Q: The target is 1,4-dihydroxy-2-naphthoyl-CoA hydrolase from Actinomycetota: MSGSALIDLEIESSTEGEVRARVPVTDGLKQPLGLVHGGVYAVIADALTAGDGRVVTSQTSFLRPVVSGTMAVVARRRHSGRTTAVWETDVADGEGRLCAVVRTTVARG

The starting design is a 63-residue minibinder: ERLSFEEIFEIFAAAQAGLVPRPVVLEPYGIEILPPGQMTVYGAEAIRLVREVLERRAEEQRQ

Here is the predicted structure of the unmutated complex.
């Protein structure tokens, strides 16, 4: 329990244009109805893409609730230009079902 | 007039759960939620706000 991070990203691999991670579902991530609060997905995606630029927009699609277990997360870069990159981050539950997708546009310096 | 972090947290949670049937636009905060299940966050400041809202709620739960 080092640090005070709310979202415990366990990086599994990190290559150019692809980051894979796992995030345990803890009570601190949940909203009052017992599912992972939707803001968590945006924060995960931002954390995985922060090294590539400053977020301009982040759009999350909520496809299936996550209520327990460990989320499997894959961020992939879909576009890489001089001033802009676009990433898509898939969040799956412990059974491999797609639960959320975050599209993140970042600005590059 | 600003919303508290608790209010932002609760509005977001309700919209995610489908309890708000119309788009929710929190323009001063750069957050837009479109039923039945999309959220858009505009800019790094808005992401920082979302992170802070979540962190404050989690800290309250640990007390």
């Amino acid at each position: 329990m080092s640090g005070s991070a709310l979202i415990d990203l366990e990086i599994e691999s990190s290559t150019e244009g692809e980051v894979r991670a796992r995030v345990p579902v803890t009570d601190g991530l949940k909203q009052p109805l017992g599912l992972v609060h939707g803001g968590v997905y945006a924060v995960i995606a931002d954390a995985l893409t922060a090294g590539d630029g400053r977020v301009v927009t982040s759009q999350t699609s909520f496809l299936r609730p996550v209520v327990s277990g460990t989320m499997a997360v894959v961020a992939r870069r879909r576009h890489s230009g001089r001033t802009t990159a676009v990433w898509e981050t898939d969040v799956a539950d412990g059974e491999g079902r797609l639960c959320a997708v975050v599209r993140t546009t970042v600005a590059r310096g | 007039e600003r919303l508290s972090f608790e209010e932002i947290f609760e509005i977001f949670a309700a919209a995610q759960a489908g309890l708000v049937p119309r788009p929710v636009v929190l323009e001063p905060y750069g957050i837009e939620i479109l039923p039945p299940g999309q959220m858009t966050v505009y800019g790094a400041e808005a992401i920082r706000l979302v992170r802070e809202v979540l962190e404050r709620r989690a800290e309250e739960q640990r007390q």

How does it sit?

A: Its first helix lies against target Q31, H37, G38 and F62, and its second covers target G39, V40, V43 and D46. Between them, binder residues 37 to 43 pair backbone to backbone with the target strand from V56 to F62. All structures and verdicts on binding here are computed, not measured.

Q: What do the binder mutations R22E and V41I do?

A: Predicted affinity rises, and this mutant becomes the parent sequence. Binder position 22 has no stable contact before or after, and I41 keeps valine's backbone hydrogen bond to target S58, so the contacts don't explain the gain.

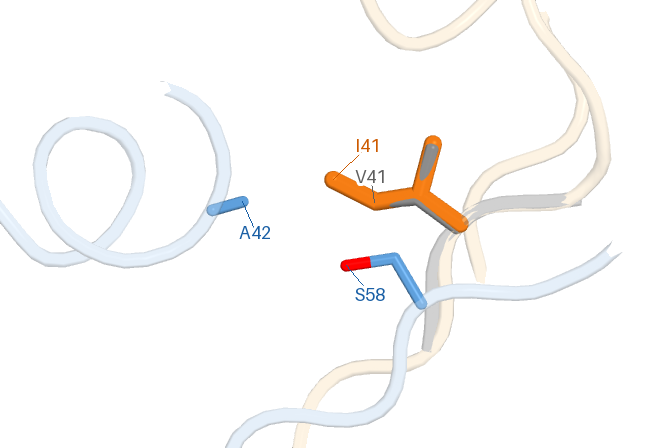
V41I beside target A42 and S58, with the old side chain gray, the new one orange and target residues blue. Here and below, any dashes link polar atoms that lie close in one sampled model; some don't hold up in repeat predictions, and the text doesn't count them.

Q: And F12Y with L19E?

A: The modelled interaction gets much weaker. Tyrosine adds target G38 and G39 to phenylalanine's H37 contact, while E19 loses a glancing touch on target L33. Burying a hydroxyl may be costly, but either mutation could be responsible.

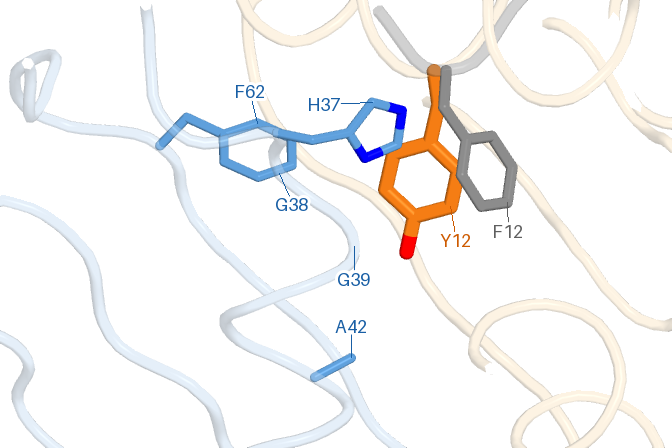
F12Y near target H37, G38 and G39.

Q: What about A17F with I41H?

A: Predicted affinity falls sharply. Binder A17 only brushes target Q31 and L33, and I41 pairs with target S58. The mutant cannot be placed reliably, leaving no new contacts to interpret.

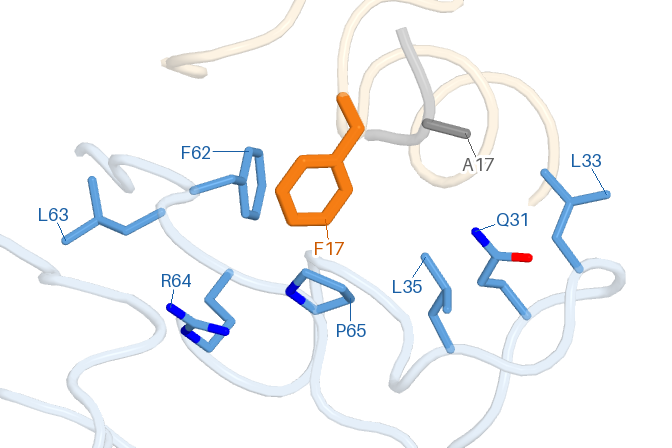
A17F with target Q31, L33 and F62.

Q: How do Q16D and Q38E fare?

A: The modelled interface improves, and both join the parent sequence. D16 gives up a hydrogen bond to the target's V36 backbone, keeps one to G38, and now bonds to and rests against Q31. E38 turns a faint contact with target S61 into a hydrogen bond. Both carboxylates seem to find suitable donors, though their contributions can't be separated.

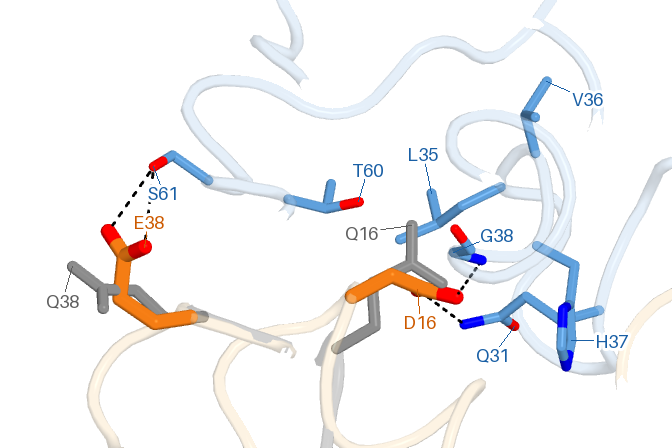
Q16D and Q38E with target Q31, G38 and S61.

Q: What happens with F9L and G37N?

A: This mutant is predicted to bind more weakly. Leucine still meets target H37 but loses the backbone bond to it, along with the Q31 and P32 contacts. N37 adds contacts with target F62, yet binder F12, D16 and E38 each lose some packing. Removing either the ring or the flexible glycine could be the cause.

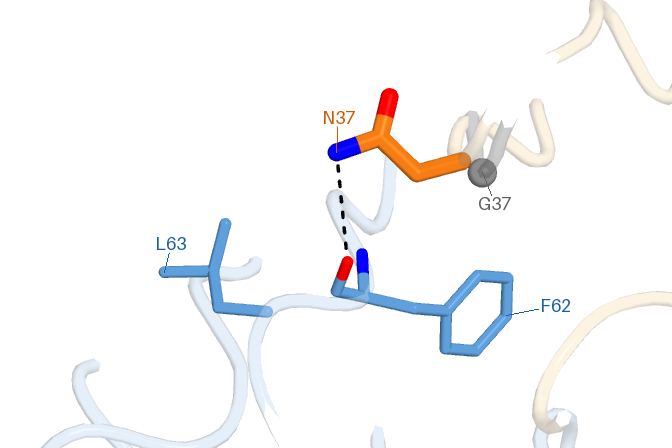
G37N beside target F62 and L63.

Q: And L54F alone?

A: The modelled interface deteriorates greatly. Leucine, in the second helix, fits against target H37, G39 and V40. Phenylalanine also reaches target L6, I7 and V43, but binder D16 loses its packing against target Q31 and H37. The larger ring may crowd the site and displace the first helix.

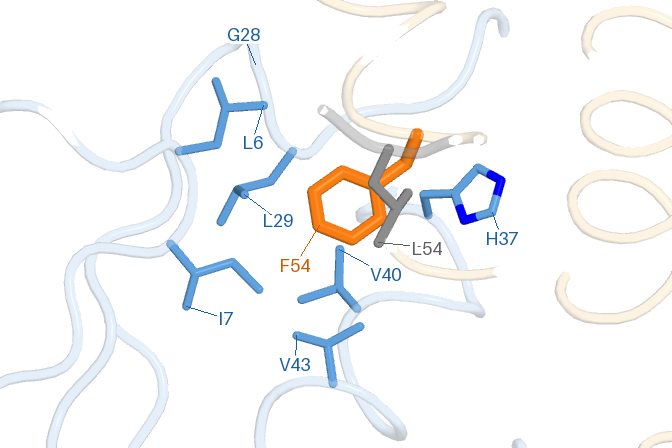
L54F among target L6, I7, H37, V40 and V43.

Q: What does F12I do?

A: The mutant is predicted to bind much more tightly and becomes the parent sequence. Where phenylalanine touches only target H37, isoleucine meets G38 too. Glycine leaves the backbone exposed, and a compact hydrophobic side chain probably fits that surface better than a ring.

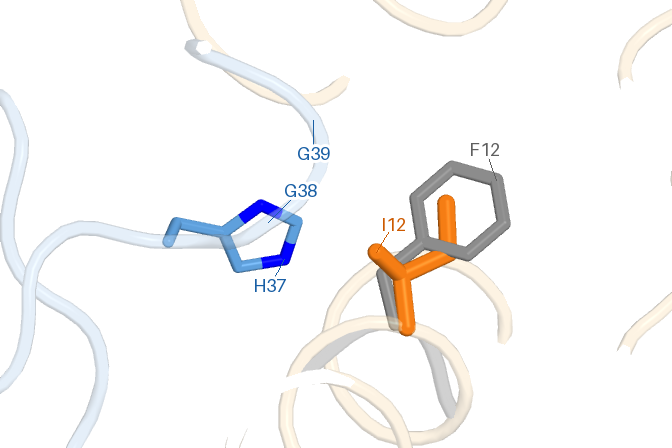
F12I against target H37, G38 and G39.

Q: How about F9Y with I47L?

A: Predicted affinity holds about level, so neither is kept. Y9 adds a hydrogen bond to the target's K30 backbone and contact with P32. L47 extends beyond target D46 to A42 and V55. The extra contacts bring no evident benefit.

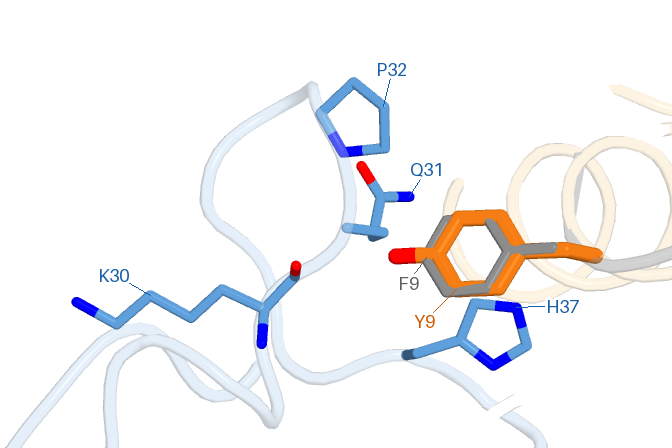
F9Y near target K30, Q31, P32 and H37.

Q: And E10P with Q61H?

A: The modelled interaction gets weaker. Binder position 10 stops grazing target P32, and position 61 stops grazing target G28, while packing grows elsewhere. The contacts explain little; proline may strain the first helix, but its effect isn't isolated.

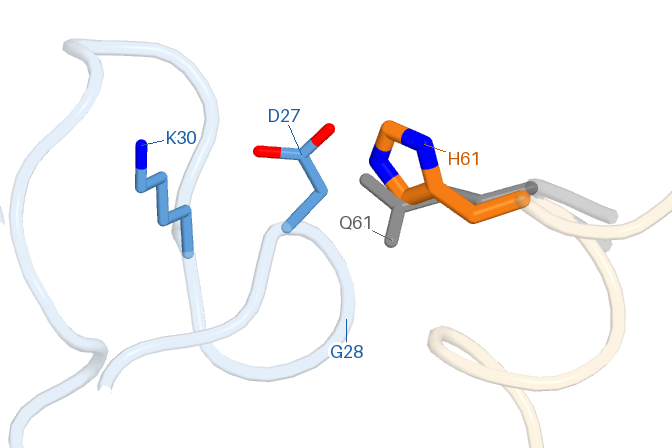
Q61H near target D27, G28 and K30.

Q: What does F9N do on its own?

A: Predicted affinity falls. Asparagine keeps the backbone bond to target H37 and adds another hydrogen bond there, but the ring's packing against Q31 and H37 is gone. The polar bond apparently cannot replace that broad contact.

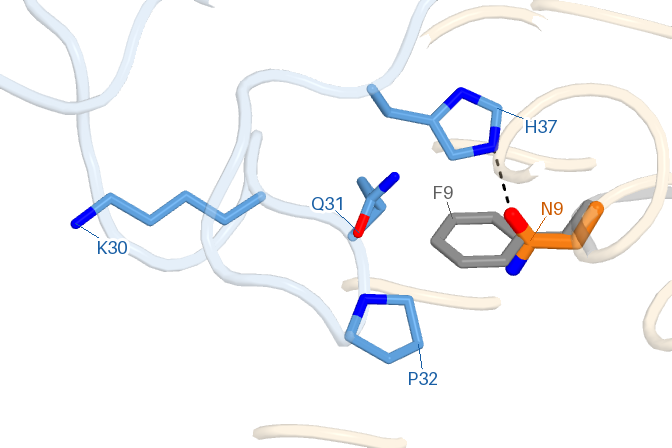
F9N beside target Q31 and H37.

Q: What about I12H with R57K?

A: The modelled interface deteriorates markedly. H12 loses isoleucine's hold on target H37 and G38, and K57 loses a light touch on target P32. Position 12 is the likelier cause, since it gives up more, though the mutations come together.

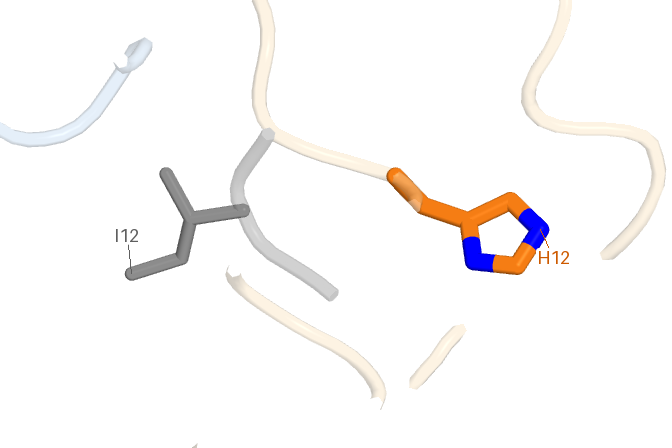
I12H, with the old binder laid onto the new pose and no target residue close enough to draw.

Q: And F9N combined with I41A?

A: This mutant is predicted to bind far more weakly. No dependable pose emerges, so the fate of the contacts with target Q31, H37 and S58 is unknown. F9N alone costs less, suggesting that binder I41's side chain matters beyond its backbone pairing, perhaps by stabilizing the strand.

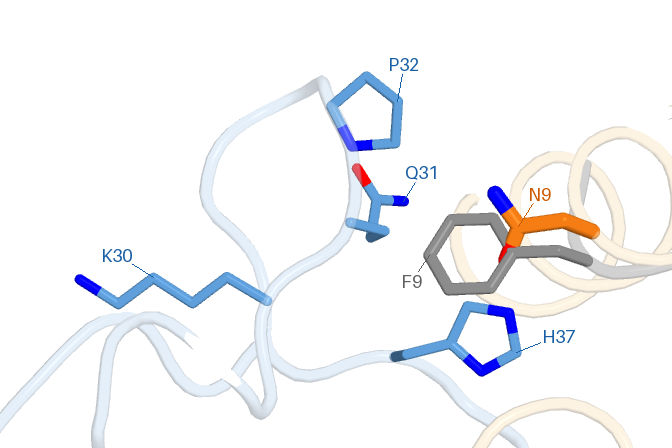
F9N near target Q31 and H37, with the mutant laid onto the earlier design's pose.

Q: How do F9Y and M39V fare?

A: The modelled interaction is about as strong as before, and the parent sequence stays. Y9 again bonds to the target's K30 backbone. Like methionine, V39 pairs with target T60 and lies against F62, so a smaller hydrophobic residue seems tolerated, although binder E38 shifts from target S61 to Q59.

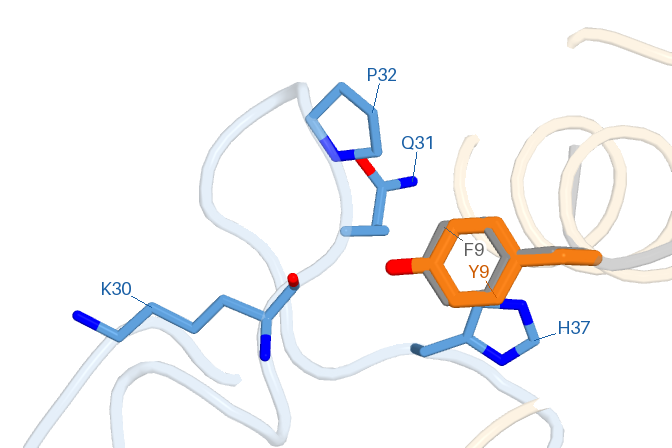
F9Y with target K30, Q31, P32 and H37.

Q: What does I12N do?

A: Predicted affinity falls steeply. Asparagine touches target H37 but no longer G38, and binder E38 loses its bond to target S61. Since asparagine is compact too, the result suggests that this spot needs a nonpolar surface as well as modest size.

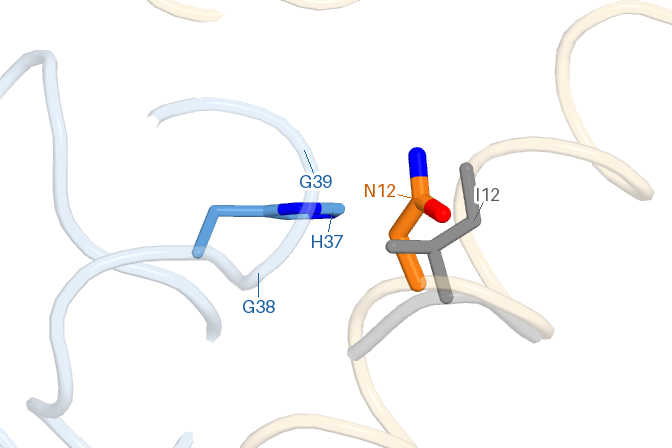
I12N beside target H37, G38 and G39.

Q: And M39H?

A: The modelled interaction gets far weaker. Histidine hydrogen-bonds to target Q59 and S61 but loses methionine's backbone pairing with T60 and contact with F62. Binder E38 leaves target S61 and replaces binder G37 as the backbone partner of target F62. The strand appears to slip out of register.

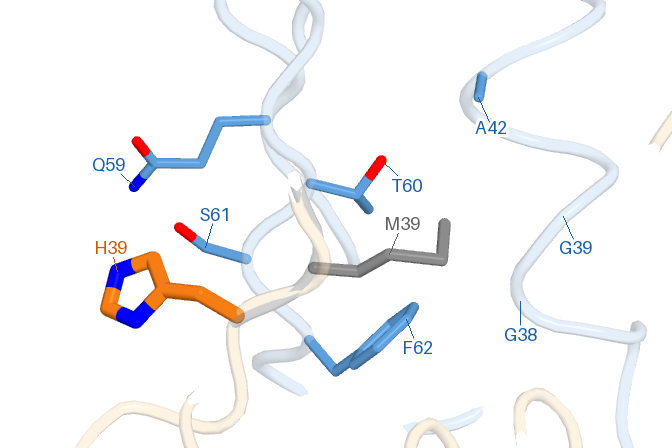
M39H with target Q59, T60, S61 and F62.

Q: What about F9Y by itself?

A: Predicted affinity is essentially unchanged, and the mutation is not kept. Tyrosine preserves the contacts with target Q31 and H37 while adding P32 and the K30 backbone bond. That bond may only repay the cost of taking the hydroxyl out of water.

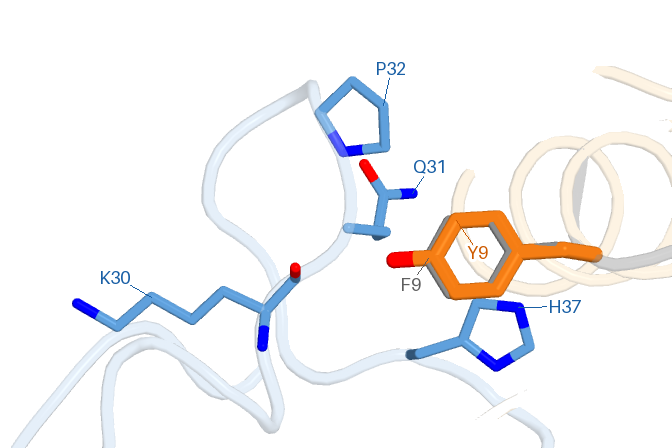
F9Y beside target K30, Q31, P32 and H37.

Q: Which design comes out best overall?

A: The one carrying F12I, Q16D, R22E, Q38E and V41I. It has a confidently modelled interface and is predicted to bind far more tightly than the start.

Its sequence is: ERLSFEEIFEIIAAADAGLVPEPVVLEPYGIEILPPGEMTIYGAEAIRLVREVLERRAEEQRQ

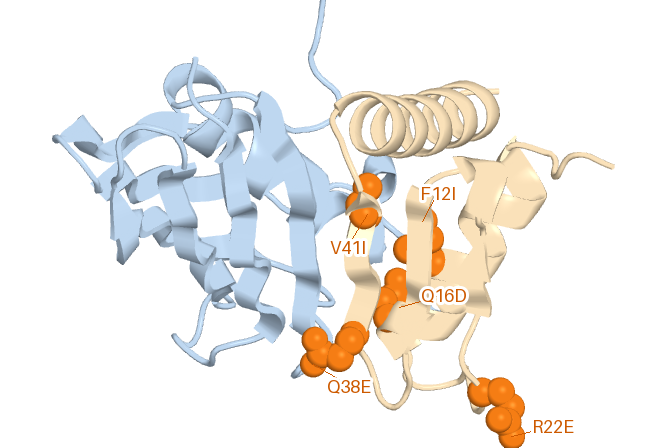
The whole final complex, with the target pale blue, the binder pale orange and side chains that differ from the start as orange spheres.

Q: So what does this target want from a binder?

A: Around target Q31, H37 and G38, the predictions favor an aromatic ring at binder position 9 and a compact hydrophobic residue at 12, where isoleucine gives the clearest single gain. They also favor binder D16 and E38, seen only as a pair, hydrogen-bonding to target Q31 and S61.

Along target V56 to F62, they favor a binder strand held in register, with methionine or valine at 39 and probably a beta-branched residue such as isoleucine at 41. On the second helix, binder L54 suits target H37, G39 and V40.

They disfavor polar residues at binder positions 12 and 39, removing the ring at 9 and adding one at 54. Extra contacts are no guarantee of a better modelled interface, especially when they displace existing packing or backbone pairing.